# Mutating an antibody Fv against a DUF488 domain-containing protein

The target is a DUF488 domain-containing protein: MGVRVVQLGSPRAAGEGTRIGTVRRPPRGVPKERFAADGWYDVWYPNLAPSAETMKQGQGAETEAAWNAFVRKYRGEMKVPENDRTLDVLAALSHHADFSVGCYCDNEARCHRSVLRALLAEKGAVIAPAP

The starting Fv, with heavy (H:) and light (L:) chains each numbered sequentially: VH: QVQLVQSGAEVKKPGASVKVSCKASGYTSTSYINNWMRQAPGQGLEWMGWILAMNGKITYADKFQGRVTFTLDTSISTAYMELSRLRSDDTAVYYCARIEFQDDDTEYWGQGTLVTVSS VL: DVVMTQSPLSLPVTLGQPASISCRSSQSLLYDDDIYKVHWYLQKPGQSPQLLIYLASNRASGVPDRFSGSGSGTDFTLKISRVEAEDVGVYYCMQSLHDEDTFGQGTKLEIK

Predicted starting complex, target first:
Amino acid sequence: MGVRVVQLGSPRAAGEGTRIGTVRRPPRGVPKERFAADGWYDVWYPNLAPSAETMKQGQGAETEAAWNAFVRKYRGEMKVPENDRTLDVLAALSHHADFSVGCYCDNEARCHRSVLRALLAEKGAVIAPAP
Amino acid sequence: QVQLVQSGAEVKKPGASVKVSCKASGYTSTSYINNWMRQAPGQGLEWMGWILAMNGKITYADKFQGRVTFTLDTSISTAYMELSRLRSDDTAVYYCARIEFQDDDTEYWGQGTLVTVSS
Amino acid sequence: DVVMTQSPLSLPVTLGQPASISCRSSQSLLYDDDIYKVHWYLQKPGQSPQLLIYLASNRASGVPDRFSGSGSGTDFTLKISRVEAEDVGVYYCMQSLHDEDTFGQGTKLEIK
């Protein structure tokens, strides 16, 4: 059991469960009909993605200070009641089910899914290891 | 910022093949689609297909199926398009374009490669 | 294949006036939750195409706010609130939802 933090479009791990796309948009240019074959996500949930402005700030961050500013802004967006409660629900469910959350970026350390991992852990989630 | 630089113009005879390269500078990633388009003189844009960098999955436009091959060398951030059995109506400017999934409003286009097919 | 039909194909406009370009698809371009996978490009004379509008209504980075996109289902519109000399070129709509990506025929915008 547990929540995995994955790169969308990557091969599925054994026992990964439902893959939740926590991204603002579907992969542009990938036809809807090919999603199952390509392993993108099973459920789209953009509410846990950074806003457009915050995403651009994170993508443009070339210093540790700029990255930390992005992290603070994204964490602030995740404090609104809808998102905060969703994270509580996901953390609780991680004790009883297998699922994953993710985004597109290659490097987790510079992607909002690293912050999602931290937020879920802070809420007491069971974090499954990467495959 | 990513820049896409394509290989130079080529002149080919009917029946030959051409291989166009498209090198991305700076940022390296596997989370993108590389599209190929062409534009015949005085004509509109025509999609040729795409290759998904993460897994190498390819879709070729039906018109080019059997004549076109896409490859990627992610170690040097370079995409290739090879078109075989060239005909005079393959004379066009060939473009590569990259859509990076992390930033969906960011799309990079190469400068174009003129391929002229003449006897 | 999804057919993308642009109207008009030639658009002479007086400098400073608004312009509007229509794009109609042969099939719905709805992906999910009001996301439409239709995009607008401008190809200025002698240049590569550049993205203007993605997913029907979102301006790409660096695109002036005089450009706007709208529409739903099969009918989409690009508007320029006040045409400037630098807006001259050929405008294309393109869909990336179904099968093969397909472009419209292009609309050549000229200053009259």

Every structure and binding outcome here is a computed prediction rather than a measurement.

## 1. What do H:threonine 59 to glutamine, L:tyrosine 31 to arginine and L:histidine 39 to phenylalanine do together?

Predicted affinity is lower, so the starting design remains the baseline. L:Tyr31 lies against target Pro26, Lys32 and Phe35 and hydrogen-bonds to Lys32 and Tyr41. Arginine trades all this for a salt bridge to Glu33. H:Gln59 loses the threonine's hydrogen bond to Arg34, while L:Phe39 still meets Arg28. The lost tyrosine packing is a plausible cause, though it is not isolated.

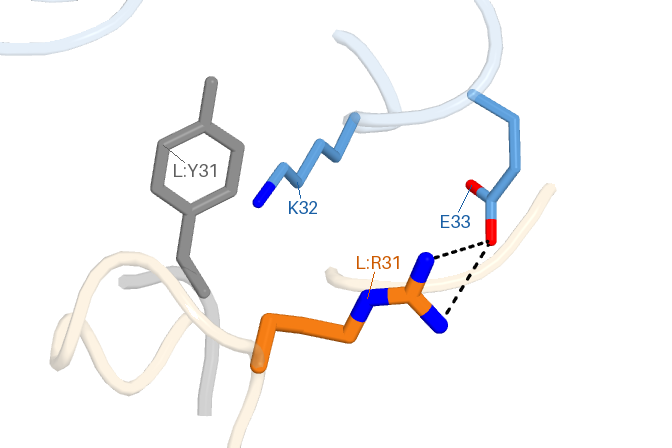
L:Tyrosine 31 to arginine near Lys32 and Glu33, with the old side chain overlaid in gray, the new one in orange and target residues in blue. Only one of the repeated predictions is pictured each time, with dashes for its possible hydrogen bonds; the text follows the consensus of the predictions, so the two can differ.

## 2. How does L:histidine 39 to tyrosine fare?

It is predicted to diminish binding and is dropped. Either ring rests against target Arg28, but L:Tyr54 loses its contact with that arginine. The larger ring may disturb the fit there.

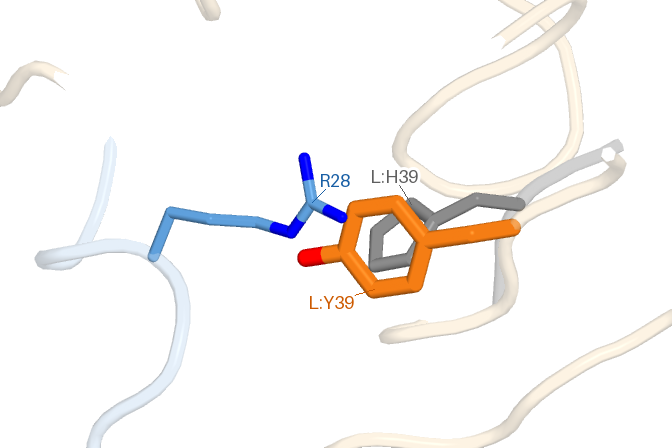
L:Histidine 39 to tyrosine beside target Arg28.

## 3. What comes of H:serine 31 to asparagine with H:asparagine 55 to arginine?

The pair is predicted to boost binding and becomes the baseline. H:Asn31 keeps the serine's hydrogen bond to the backbone of target Tyr104, adds one to the Leu8 backbone and reaches Trp40. H:Asn55 only grazes Asp38, whereas arginine bonds to its backbone and lies against Pro11. Longer polar side chains seem to suit these loops, though either mutation could be responsible.

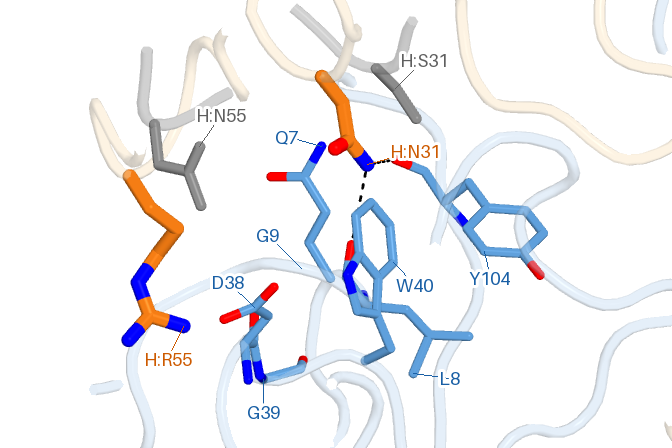
H:Serine 31 to asparagine and H:asparagine 55 to arginine, with target Leu8, Asp38, Trp40 and Tyr104.

## 4. What is the effect of H:threonine 106 to glutamate?

Predicted affinity is higher, and the mutation is kept. Both side chains sit at the fringe of target Arg28, so direct contacts do not explain the gain. A negative charge may be favorable near this arginine-rich loop.

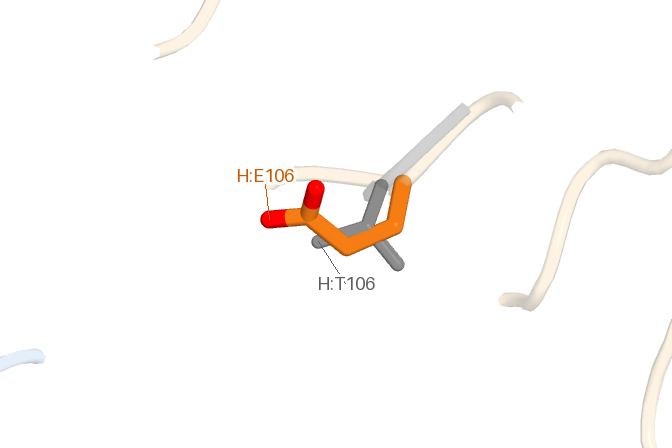
H:Threonine 106 to glutamate, with no target residue close enough to draw.

## 5. What about H:aspartate 104 to lysine, H:glutamate 106 to tyrosine and L:serine 96 to arginine?

This mutant is predicted to destabilize the complex greatly and is discarded. The salt bridges from H:Asp104 to target Arg24 and Arg25 disappear. L:Arg96 replaces a hydrogen bond to the Arg28 backbone with a positive charge near that arginine. Removing two acids and adding two bases probably sets the binder against this basic loop.

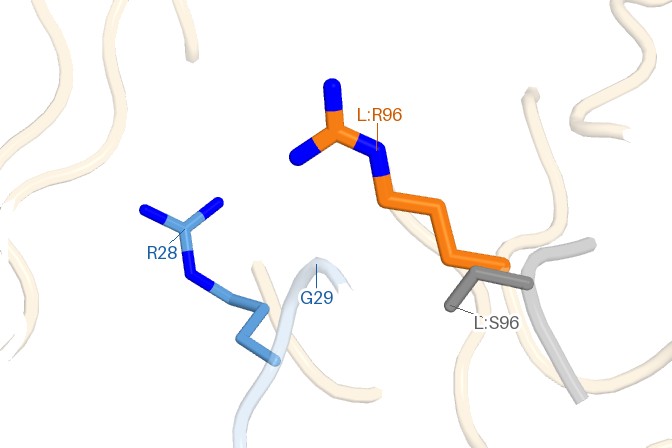
L:Serine 96 to arginine beside target Arg28 and Gly29.

## 6. How do L:leucine 97 to aspartate and L:aspartate 99 to serine affect the complex?

Predicted affinity is about the same, and the baseline stands. L:Asp97 keeps the backbone hydrogen bond with target Lys32 and adds a salt bridge to it, while L:Ser99 removes a like charge near Glu33. The improved charge pairing may count for little because water competes for surface charges.

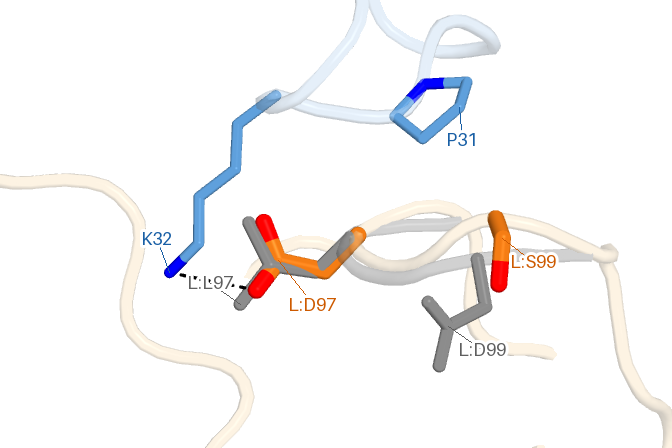
L:Leucine 97 to aspartate and L:aspartate 99 to serine, with target Pro31 and Lys32.

## 7. What follows from H:methionine 54 to leucine, H:aspartate 103 to histidine and L:serine 96 to threonine?

Together they are predicted to stabilize the complex, and all are carried forward. H:Leu54 adds target Gly9 to the methionine's contacts with Gln7 and Ser10. H:His103 gives up a salt bridge to Arg24 and settles against Gln59, while neighboring H:Gln102 gains a backbone hydrogen bond to Gln59. L:Thr96 stays against Gly29 but loses the bond to the Arg28 backbone. Better packing may outweigh the lost polar contacts, but no single mutation can take the credit.

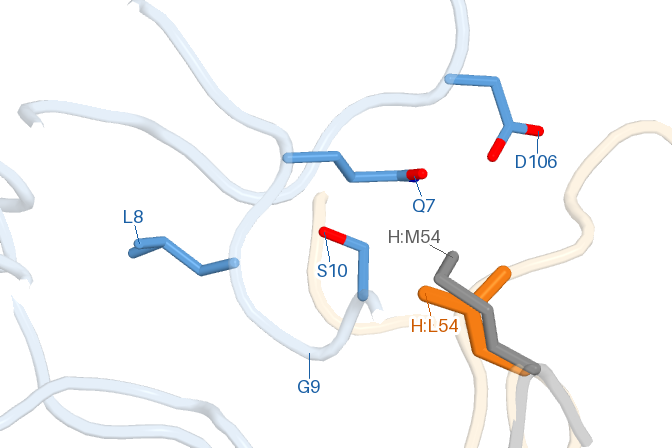
H:Methionine 54 to leucine near target Gln7, Gly9 and Ser10.

## 8. What happens with H:isoleucine 33 to leucine and H:isoleucine 58 to threonine?

Predicted binding is essentially unchanged, so neither is kept. The isoleucines make only marginal contact, whereas H:Leu33 meets target Gly29 and the H:Thr58 backbone hydrogen-bonds to Arg34. H:Trp50 shifts its contact from Arg34 to Gly29 and Val30, so the rearrangement may be an even trade.

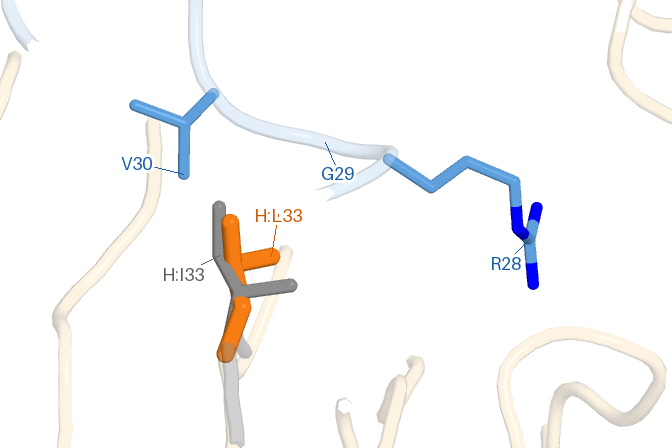
H:Isoleucine 33 to leucine beside target Arg28, Gly29 and Val30.

## 9. How do L:aspartate 32 to glutamine, L:aspartate 33 to asparagine and L:asparagine 58 to glutamate fare?

Predicted affinity holds roughly level, and the baseline stays. Both new amides lie against target Trp44, as the aspartates do. L:Glu58 gains a salt bridge to Arg25 while H:Asp104 loses its own, suggesting that the arginine simply changes partners.

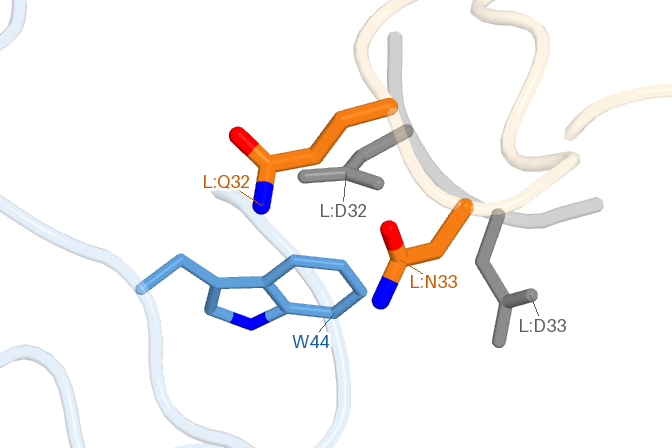
L:Aspartate 32 to glutamine and L:aspartate 33 to asparagine beside target Trp44.

## 10. What do H:glutamine 102 to tyrosine and L:aspartate 32 to tyrosine do?

They make little difference to predicted binding and are not adopted. H:Tyr102 gains packing with target Met55 and Gln59 and keeps its backbone bond to Gln59, but loses the glutamine's hydrogen bond to Asp106. L:Tyr32 contacts Trp44, as aspartate and glutamine do, so that position appears permissive.

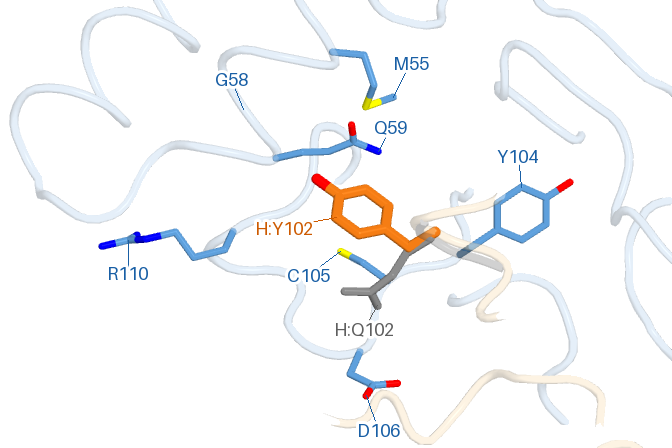
H:Glutamine 102 to tyrosine among target Met55, Gln59, Cys105 and Asp106.

## 11. What comes of H:aspartate 104 to proline with L:leucine 97 to tyrosine?

Predicted affinity is much lower, and the mutant is dropped. H:Pro104 retains the backbone hydrogen bond to target Arg28 but cannot form the salt bridge to Arg25. L:Tyr97 still touches Lys32 but loses the backbone-to-backbone bond with it. Either loss could contribute.

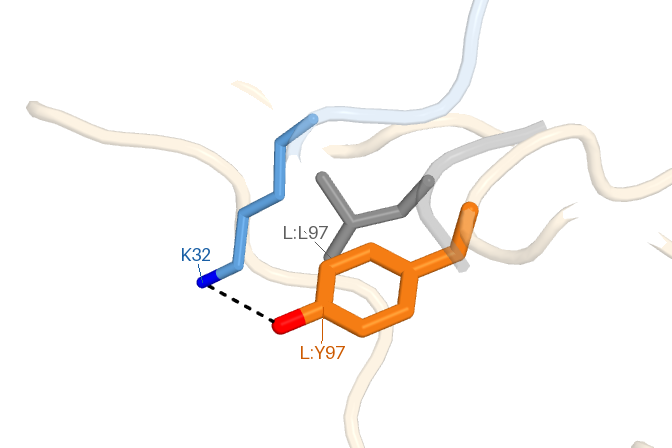
L:Leucine 97 to tyrosine beside target Lys32.

## 12. What about H:serine 29 to histidine with H:glutamate 107 to glutamine?

The pair is predicted to diminish binding, leaving the baseline in place. Serine and histidine alike only brush target Asp106. The clearer change is at H:Gln107, which resembles glutamate in shape but lacks its charge and loses the salt bridge to Arg28. That is the likelier cause.

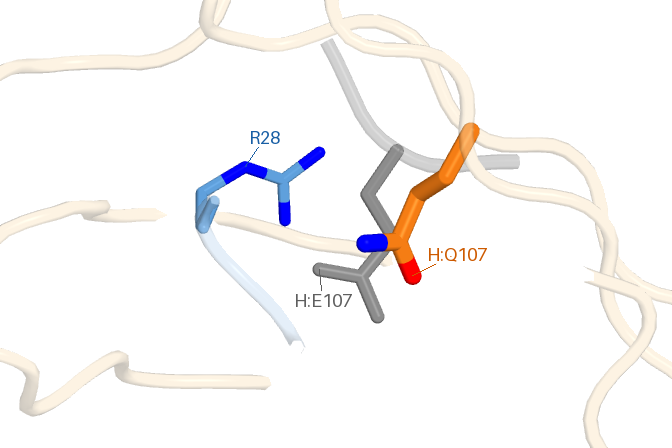
H:Glutamate 107 to glutamine near target Arg28.

## 13. What is the effect of H:asparagine 31 to serine, H:isoleucine 33 to leucine and H:lysine 57 to leucine?

These mutations are predicted to destabilize the complex and are set aside. H:Ser31 bonds to the backbone of target Tyr104 but no longer to Leu8. H:Leu57 stays against Asp38 without a complementary charge, and H:Leu33 again meets Gly29. Since mutant 8 tolerates H:Leu33, suspicion falls on the other two.

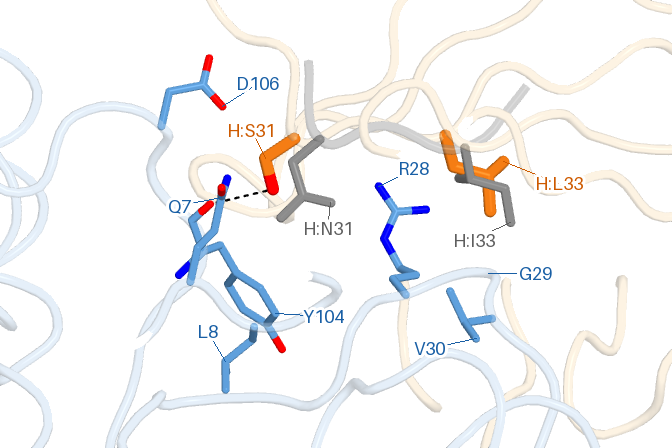
H:Asparagine 31 to serine and H:isoleucine 33 to leucine, with target Leu8, Gly29 and Tyr104.

## 14. What follows from H:leucine 54 to valine, H:phenylalanine 101 to tyrosine and H:glutamate 107 to arginine?

They are predicted to diminish binding sharply, and none is kept. H:Arg107 loses the salt bridge to target Arg28 and may be repelled by it. The shorter H:Val54 keeps Ser10 but loses Gln7 and Gly9. H:Tyr101 exchanges contact with Val30 for a hydrogen bond to the Gly29 backbone. A cost from charge reversal would agree with mutant 12, though neither mutant isolates that position.

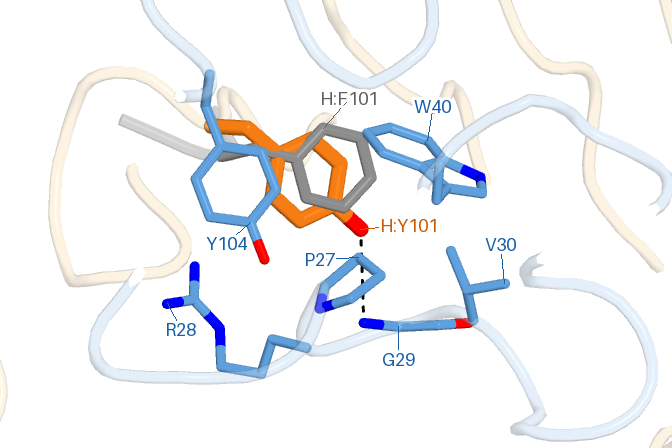
H:Phenylalanine 101 to tyrosine among target Pro27, Gly29, Val30, Trp40 and Tyr104.

## 15. How does L:leucine 97 to tyrosine fare alone?

Predicted affinity is lower, so leucine stays. Tyrosine loses the backbone bond with target Lys32 and only skims Pro31, Lys32 and Glu33. Because leucine and aspartate both keep that bond, the bulky ring may be pushing the backbones apart. The larger drop in mutant 11 suggests that H:Pro104 adds a cost there.

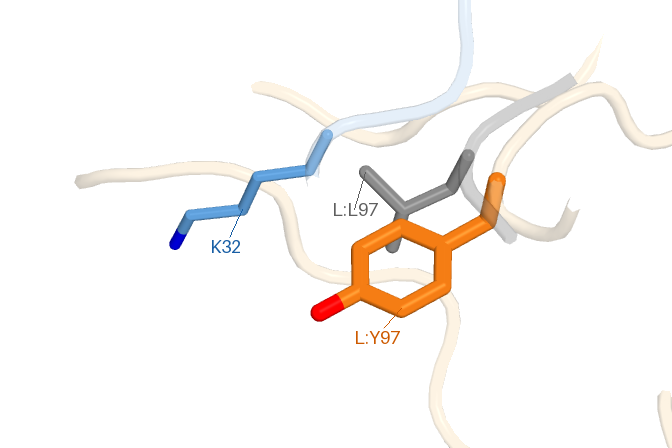
L:Leucine 97 to tyrosine near target Lys32.

## 16. What does H:glutamine 102 to alanine do?

Predicted binding stays about the same, and the baseline is retained. Alanine loses the hydrogen bond to the backbone of target Asp106 but preserves the Cys105 contact and the backbone bond to Gln59. Glutamine, tyrosine and alanine all share these, suggesting that side-chain identity matters little here.

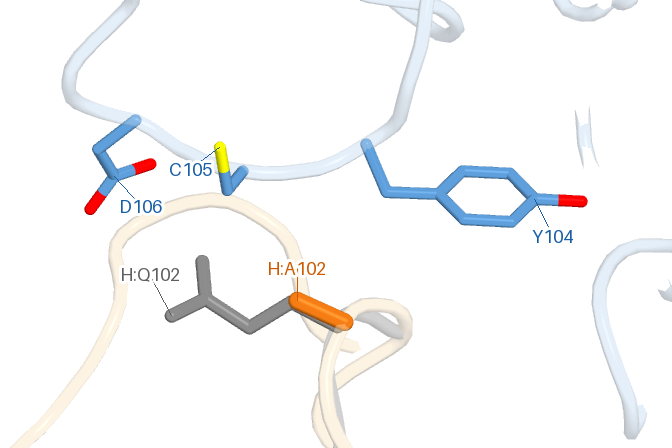
H:Glutamine 102 to alanine near target Tyr104, Cys105 and Asp106.

## Which design comes out best, and what does the target favor?

Mutant 7 is the best, with far higher predicted affinity than the start and a confidently modelled interface. It carries H:Asn31, H:Leu54, H:Arg55, H:His103, H:Glu106 and L:Thr96.

Its sequence is: VH: QVQLVQSGAEVKKPGASVKVSCKASGYTSTNYINNWMRQAPGQGLEWMGWILALRGKITYADKFQGRVTFTLDTSISTAYMELSRLRSDDTAVYYCARIEFQHDDEEYWGQGTLVTVSS VL: DVVMTQSPLSLPVTLGQPASISCRSSQSLLYDDDIYKVHWYLQKPGQSPQLLIYLASNRASGVPDRFSGSGSGTDFTLKISRVEAEDVGVYYCMQTLHDEDTFGQGTKLEIK

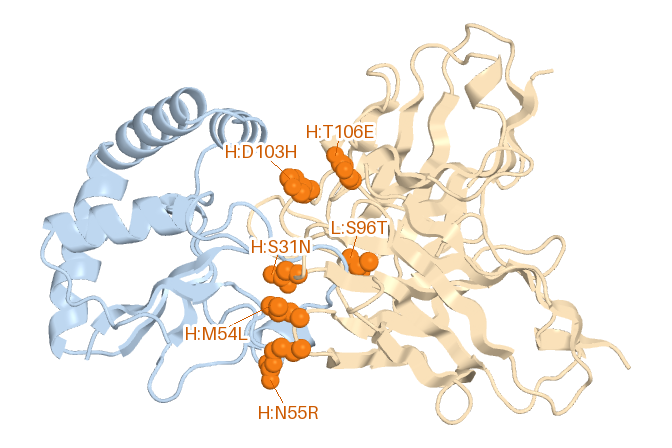
The final complex, with the target in pale blue, the binder in pale orange and side chains that differ from the start as orange spheres.

The predictions favor acids facing the target's basic loop: H:Asp104 pairs with Arg25, H:Glu107 pairs with Arg28, and H:Glu106 sits nearby. Aromatic rings supply packing, with H:Phe101 against Pro27, Val30, Trp40 and Tyr104, and L:Tyr31 against Pro26, Phe35 and Trp44. Near the target's N-terminus, the favored combinations include an amide at H:Asn31 to bond with the backbone, and H:Leu54 and H:Arg55 to cover the stretch from Gln7 to Pro11.

The predictions disfavor mutants that remove the acids of H:Asp104 or H:Glu107 or add positive charge near Arg28, although that evidence comes from combined mutations. Single mutations argue against tyrosine in place of L:His39 or L:Leu97. H:Gln102 and L:Asp32 tolerate varied side chains, and added contacts alone do not reliably raise predicted affinity.